# Substitutions in an antibody Fv against an Actinoplanes PAAR repeat-containing protein

The Fv covered a surface made almost entirely of loops on a PAAR repeat-containing protein from Actinoplanes, where histidines lay among aliphatic residues and prolines.

Target sequence: MPHLPAARIGDPISDLAAPMVPGPPTGVLGMPGAGLPPVMGVASVLIAGKPAAVVGTAAVCTPHHALLATNVVRPPTPPRIGGQVMIGGFPAARQFDQVVCNARIVAGAPTVLIGG

Starting Fv: VH: EVQLLESGGGLVQPGGSLRLSCAASGFTYSLSLESWVRQAPGKGLEWVSSILVLVGNTYYADSVKGRFTISRDNSKNTLYLQMNSLRAEDTAVYYCAREDLSYDSDEDQWAVWGQGTTVTVSS VL: QAVLTQPASLSASPGASASLTCTLRSGINVGGYFIYWYQQKPGSPPQYLLRYHSDSNKQQGSGVPSRFSGSKDASANAGILLISGLQSEDEADYYCMIEYKRSYVFGGGTKLTVL

Structure prediction before any mutation:
């Protein structure tokens, strides 16, 4: 399994992405100005200057605007080989992880890689 | 098989309080959405509140904001609804419902429902 | 100004089809929404039937017969539940639901009578 960039609040997602193939952004992790809090115990963990994203981090996807309440990062499928990187007790998110609407994270911090 | 069992309903006067419980069995604690949905006698379904398990985000219908509080005791796999300042229009059967969000192929939204517990608010 | 509107009742004969509508308020476009459908029989909790966003993004509930299907009518701004080959056990209340502004909103329900 490749090592992939760690994801942060503000990183883009796309419902047009495929496994290992980024697509044009259709949304973002987190909702600036939308009032959804960061996952408890994760907000102070920065990756390249932005708060880390984990399983449970909220996302906004414009084509799927109807999933605002539950559109969060899912556990990886398949599970990461070699163990999970944990942040604040949650599995860390990385490029190509999916949210509930099936969009994928298309970019993260290129200097911080998570293997698996 | 996941099973949900509500309790805590009863008769209460306007302005009173009740706490509903929803005990869950047959699953491991996981990323899920747990909800309260109510149905007044002879009426349709009304969503009341939800909690995003593991994350802790809570959501409320406008009709109950400031009066009702959803919470969860993860060690007991039990969902709660604290209802304060009860009004006659809160009279309903209260259902709890659960959706597992951990699986890409989970085919059921609110696929698991309890049997309901009845709350009656009257003088 | 209900967010979702369903007719209060509908009757159809055994073996026929019923088309249950769930109309979104003017200003809310059905194309962007997952429309969820639930069946409720007297004395029982609701049961999930299916959801529909598009033909490429839909889901049938576990154990729900294929004679239940979802669609949308864009010109009517409505979600549609089609029940074909009606059976007496299909007599029930049917609710549609959407997530709207971080809330879940049900329609008023349609009582289906199978004559």
């Amino acid at each position: 399994m490749p090592h992939l960039p760690a994801a942060r609040i503000g990183d883009p997602i796309s419902d047009l992405a495929a496994p290992m193939v980024p697509g044009p952004p259709t949304g973002v992790l987190g909702m600036p100005g939308a009032g959804l809090p960061p996952v408890m115990g994760v907000a102070s963990v920065l990756i390249a200057g932005k708060p880390a994203a984990v399983v449970g981090t909220a996302a906004v996807c414009t084509p799927h605007h109807a999933l605002l309440a539950t559109n969060v990062v899912r556990p990886p499928t398949p599970p990461r080989i070699g163990g999970q990187v944990m942040i604040g007790g949650f599995p860390a998110a990385r490029q190509f992880d999916q949210v509930v609407c099936n969009a994928r994270i298309v970019a993260g911090a290129p200097t911080v890689l998570i293997g698996g | 098989e996941v099973q949900l069992l509500e309790s805590g309903g009863g008769l209460v006067q306007p302005g009173g309080s009740l706490r509903l419980s929803c005990a869950a069995s047959g699953f491991t604690y996981s990323l899920s959405l747990e909800s309260w949905v109510r149905q007044a006698p002879g009426k349709g379904l009304e969503w009341v509140s939800s909690i995003l398990v593991l994350v802790g985000n809570t959501y409320y219908a406008d009709s109950v904001k400031g009066r009702f509080t959803i919470s969860r005791d993860n060690s007991k796999n039990t969902l709660y609804l604290q209802m304060n300042s009860l009004r006659a229009e809160d009279t309903a059967v209260y259902y709890c419902a659960r959706e597992d969000l951990s699986y890409d192929s989970d085919e059921d939204q609110w696929a698991v429902w309890g049997q309901g517990t009845t709350v009656t608010v009257s003088s | 100004q209900a967010v979702l509107t369903q007719p209060a009742s509908l009757s159809a004969s055994p073996g026929a089809s019923a088309s249950l509508t769930c109309t979104l308020r003017s200003g809310i476009n059905v194309g962007g929404y997952f429309i969820y459908w639930y069946q409720q029989k007297p004395g029982s909790p609701p049961q999930y039937l299916l959801r529909y966003h598009s033909d490429s993004n839909k889901q049938q509930g576990s154990g729900v017969p294929s004679r239940f299907s979802g669609s949308k009518d864009a010109s009517a701004n409505a979600g549609i539940l089609l029940i074909s080959g009606l059976q007496s056990e299909d007599e029930a209340d049917y609710y549609c639901m959407i997530e709207y502004k971080r809330s879940y909103v049900f329609g008023g329900g349609t009582k289906l009578t199978v004559l």

Numbering is sequential along each chain, and binder residues are marked VH or VL. All structures and binding outcomes were computed, and none was checked by experiment. Each trial modified the best design so far, called the parent.

## Trial 1: VH L101H and VL R102I

VH L101H with VL R102I was predicted to be unfavorable for binding. In the parent, VH Leu101 lay against target Thr70, and VL Arg102 against target Met31 and Leu68. The variant could not be placed reliably, leaving the cause unresolved, and was dropped.

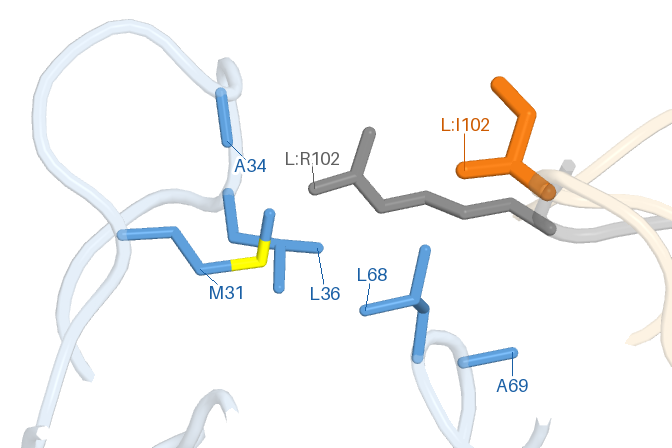
VL R102I overlaid on the parent's pose near target Met31 and Leu68, with the old side chain gray, the new one orange and target residues blue. Only one of the repeated predictions is pictured each time, with dashes for its possible hydrogen bonds; only those that persist from model to model count as bonds in the text.

## Trial 2: VH S102A and VH D104R

VH S102A and D104R were evaluated together, and the prediction was favorable, so both were kept. VH Ala102 settled against target Pro75, which serine had only grazed. VH Arg104 reached target Arg74 and Thr77, whereas aspartate had made no stable contact. A nonpolar match to proline, a longer reach or both may have helped.

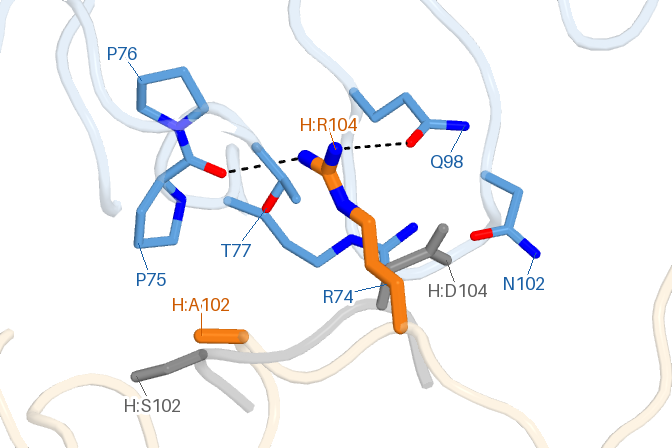
VH S102A and D104R beside target Arg74, Pro75 and Thr77.

## Trial 3: VH L31D and VL N57H

With VH L31D and VL N57H, predicted affinity fell sharply. VH Leu31 had contacted target Val72 and Arg74, while VL Asn57 had hydrogen-bonded to target His64, Asn102 and the Cys101 backbone. No dependable pose emerged, perhaps because a charge met nonpolar surface or those bonds were disrupted.

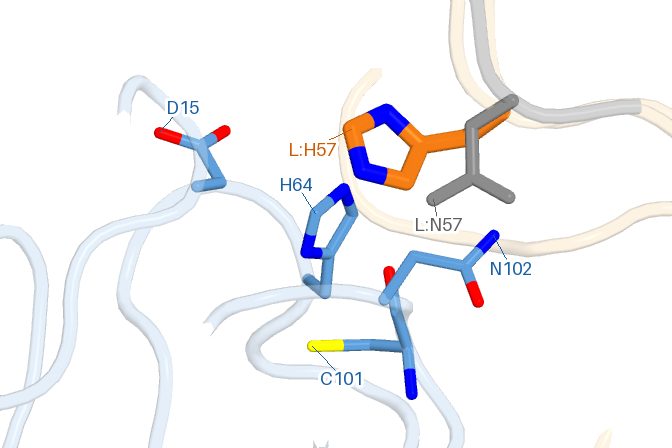
VL N57H overlaid on the parent's pose near target His64, Cys101 and Asn102.

## Trial 4: VH N57I and VH R104D

In the VH N57I and R104D variant, predicted recognition was far poorer than in the parent, and placement was uncertain. VH Asn57 had touched target Pro37, and VH Arg104 target Arg74 and Thr77. The starting design had docked with VH Asp104, so that reversion alone may not explain the result.

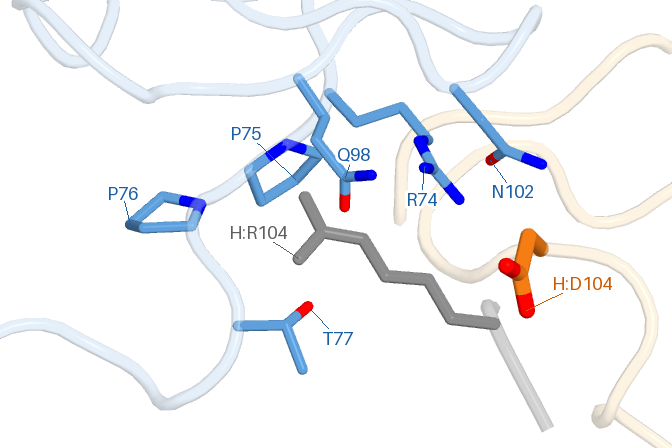
VH R104D near target Arg74 and Thr77.

## Trial 5: VH Y59V and VL Y104A

VH Y59V with VL Y104A seemed to diminish modelled affinity greatly, leaving no trustworthy pose. VH Tyr59 had rested on target Leu36 and Ala69, and VL Tyr104 had skimmed target Ala69 and Thr70. Removing both rings may have left this loop poorly enclosed.

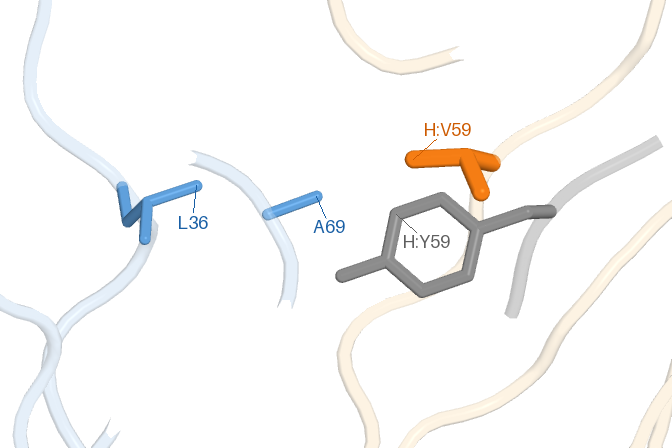
VH Y59V beside target Leu36 and Ala69.

## Trial 6: VH A102D

VH A102D rendered the binder much less sticky toward the target in the prediction. The alanine had sat against target Pro75, and the variant could not be positioned with confidence. A larger, charged group was probably costly to bury against the proline ring.

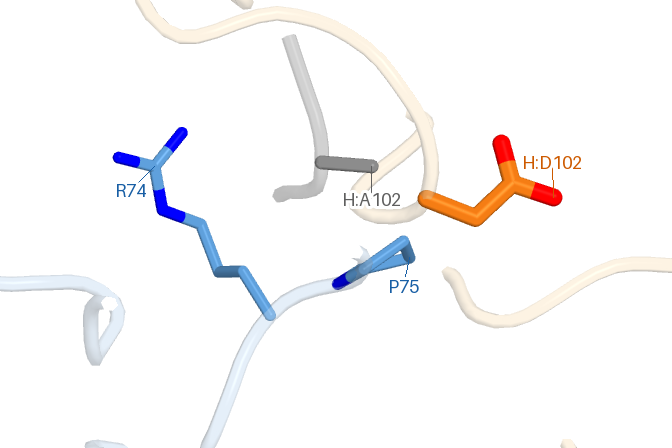
VH A102D beside target Arg74 and Pro75.

## Trial 7: VL F34Y

VL F34Y was predicted to be favorable for binding and was carried forward. The ring still met target His64 and Leu67, but no longer Cys101. VH Asn57 gained contact with target Pro38, and VL Asn57 lost its hydrogen bond to target Asn102. The added hydroxyl showed no bond to the target, and the contacts did not clearly explain the gain.

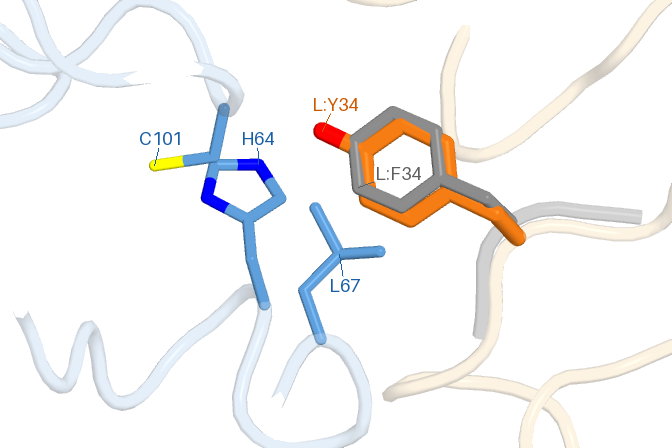
VL F34Y among target His64, Leu67 and Cys101.

## Trial 8: VL Y34I and VL E99V

VL Y34I and E99V were assessed together, and the computed call was strongly unfavorable, with no reliable pose. VL Tyr34 had contacted target His64 and Leu67. VL Glu99 had lain along target Leu67 to Ala69, hydrogen-bonding to the backbone of Leu68 and Ala69. A valine side chain cannot make those bonds, a plausible cause that was not tested separately.

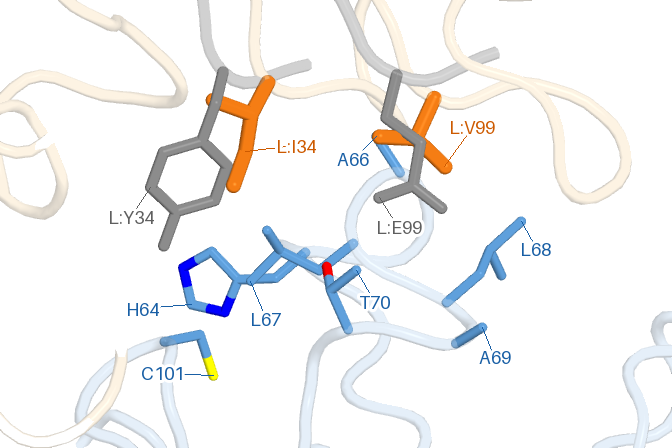
VL Y34I and E99V near target His64, Leu67, Leu68 and Ala69.

## Trial 9: VL Y36R and VL R102Y

With VL Y36R and R102Y, predicted affinity rose, and the variant became the parent. VL Tyr102 covered target Leu36, Leu68 and Ala69, where arginine had met only Leu68, suggesting that a ring suited this nonpolar patch. VL Tyr36 had brushed target Leu67, and its replacement made no lasting contact. VH Tyr103 gained contact with target Val100, while VH Asn57 left target Pro38.

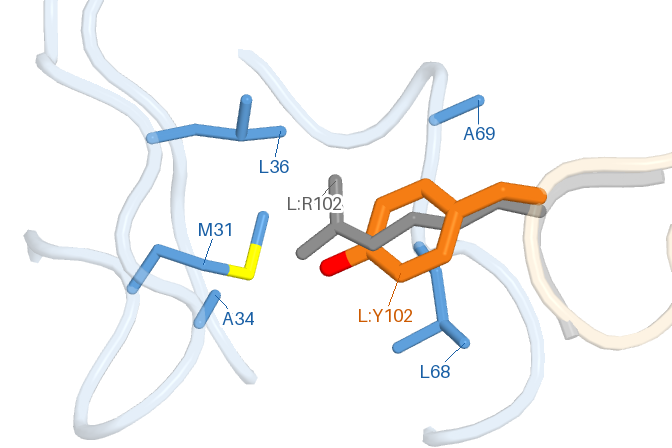
VL R102Y near target Leu36, Leu68 and Ala69.

## Trial 10: VH V55R and VH N57P

In the VH V55R and N57P variant, modelled recognition was poorer than in the parent. VH Arg55 kept valine's contact with target Gly56, reached Phe90 and hydrogen-bonded to the Met40 backbone. VH position 57 held no stable contact before or after. VH Leu31 and Tyr103 lost target Pro75 and Val100, respectively, which may have outweighed the gains.

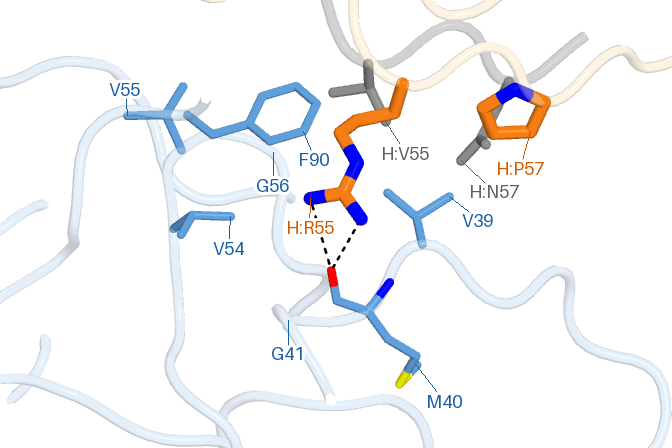
VH V55R and N57P with target Met40, Gly56 and Phe90.

## Trial 11: VH R104S and VL Y33E

VH R104S with VL Y33E seemed to diminish predicted affinity. VL Tyr33 had covered target His65 and Ala66, whereas glutamate scarcely reached Ala66. VH Ser104 lost arginine's faint contact with target Thr77, and VL Glu99 lost a hydrogen bond to target Thr70. Reduced aromatic packing probably contributed.

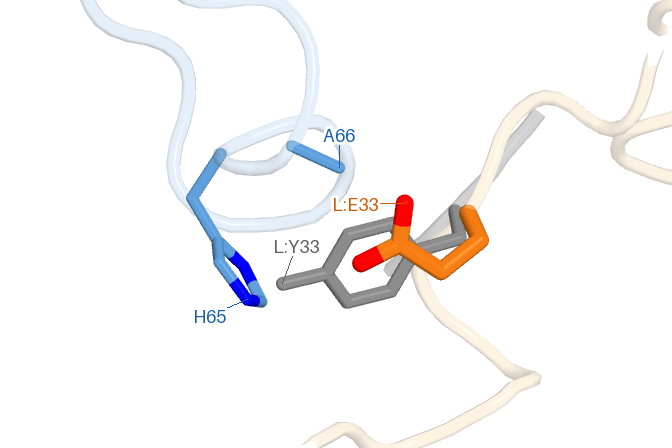
VL Y33E beside target His65 and Ala66.

## Trial 12: VL G32D and VL Y104L

VL G32D and Y104L made the modelled binder less sticky toward the target. VL Asp32 hydrogen-bonded to target His65, which glycine had only skirted, while VL Leu104 lost tyrosine's light contact with target Ala69 and Thr70. Other bonds formed, but VL His53 released the target Pro63 backbone and VH Tyr103 left target Arg74 and Val100. These mixed changes gave no single explanation.

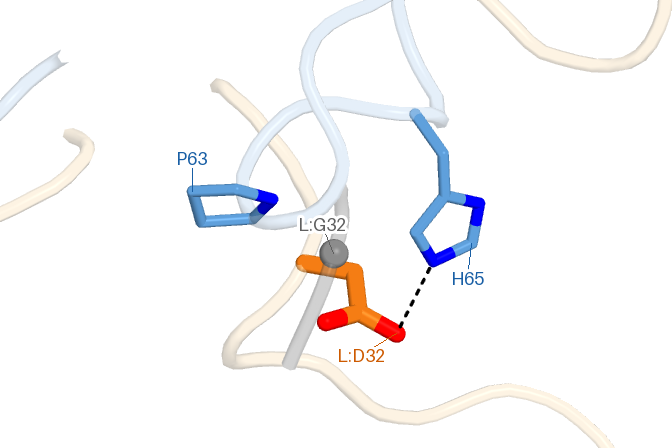
VL G32D beside target Pro63 and His65.

## Trial 13: VH A102S and VL Y104Q

VH A102S with VL Y104Q was predicted to be highly unfavorable for binding. VH Ser102 still met target Pro75, while VL Gln104 lost the marginal contact with target Ala69 and Thr70. Greater polarity at either site may have mattered, but the contacts did not account for so large a drop.

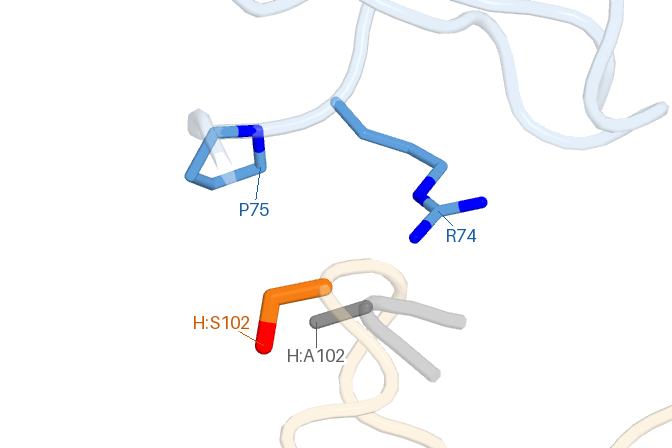
VH A102S beside target Arg74 and Pro75.

## Trial 14: VH L33F and VL Y34Q

VH L33F and VL Y34Q were evaluated together, and the prediction was favorable, so both were retained. VH Phe33 added target Ala69 to leucine's contact with Thr70. VL Gln34 gave up tyrosine's packing against target His64 and only grazed Leu67, and VH contacts elsewhere with target Thr70, Arg74 and Val100 lapsed. The new phenyl ring may have compensated.

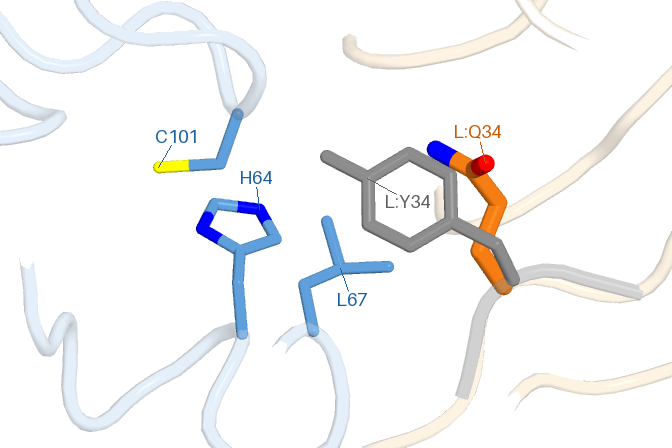
VL Y34Q near target His64, Leu67 and Cys101.

## Trial 15: VH F33I and VL Y33M

With VH F33I and VL Y33M, computed affinity fell. VH Ile33 kept target Thr70 but lost Ala69, and VL Met33 kept target Ala66 but lost His65. Hydrogen bonds to target Pro63 and His64 also disappeared, despite VH gains elsewhere. At one or both sites, hydrophobicity apparently could not replace a broad ring.

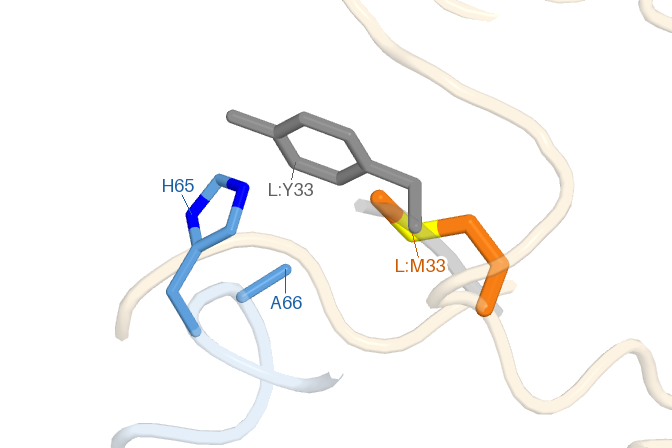
VL Y33M beside target His65 and Ala66.

## Trial 16: VH L52I and VH Y103A

In the VH L52I and Y103A variant, predicted recognition was poorer than in the parent. VH position 52 remained marginal, but VH Ala103 hardly reached target Arg74, against which tyrosine had packed. Aromatic rings pair well with arginine, so this loss may have contributed. VH Phe33 also left target Ala69, and VL Glu99 lost its bond to target Thr70.

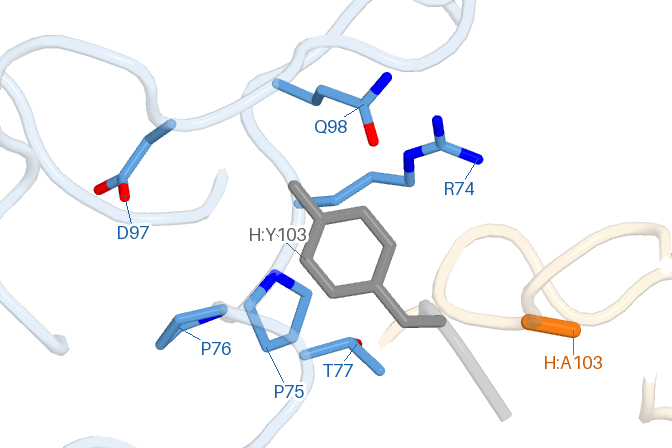
VH Y103A near target Arg74, Pro75 and Gln98.

## The best design and what the predictions favored

The trial 14 design was best overall, with a confidently modelled interface and far better predicted binding than the start. It carried VH L33F, S102A and D104R, and VL F34Q, Y36R and R102Y.

Final Fv: VH: EVQLLESGGGLVQPGGSLRLSCAASGFTYSLSFESWVRQAPGKGLEWVSSILVLVGNTYYADSVKGRFTISRDNSKNTLYLQMNSLRAEDTAVYYCAREDLAYRSDEDQWAVWGQGTTVTVSS VL: QAVLTQPASLSASPGASASLTCTLRSGINVGGYQIRWYQQKPGSPPQYLLRYHSDSNKQQGSGVPSRFSGSKDASANAGILLISGLQSEDEADYYCMIEYKYSYVFGGGTKLTVL

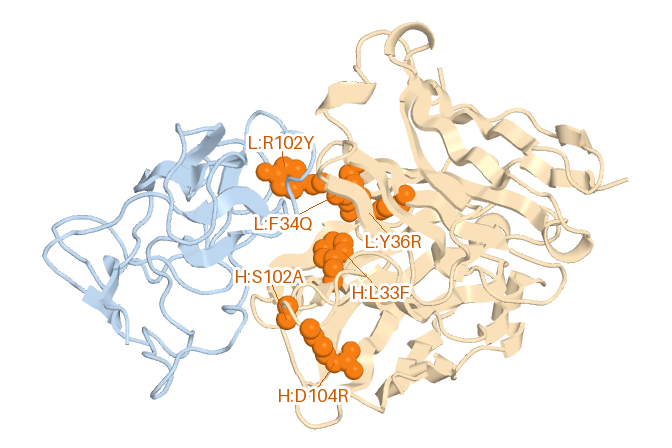
The final complex, with the target pale blue, the binder pale orange and side chains that differ from the start as orange spheres.

The predictions favored aromatic cover around the target loop from His65 to Thr70, supplied by VH Phe33 and Tyr59 and VL Tyr33 and Tyr102. Polar side chains anchored the interface: VL Glu99 bonded to target Thr70 and the Leu68 and Ala69 backbone, while VL His53 and Asn57 held target Pro63, His64 and Cys101. Near target Arg74 and Pro75, the preferred set was a small nonpolar VH Ala102, aliphatic VH Leu31, aromatic VH Tyr103 and long VH Arg104.

The clearest thing to avoid was aspartate at VH position 102. Variants lacking VL Glu99, Tyr33 or even the lightly engaged Tyr104 also fared worse, although each carried a second substitution. At VL position 34, tyrosine outperformed phenylalanine, yet a ring proved dispensable in the design with VH Phe33. Extra hydrogen bonds did not improve predicted binding in variants that also gave up existing packing.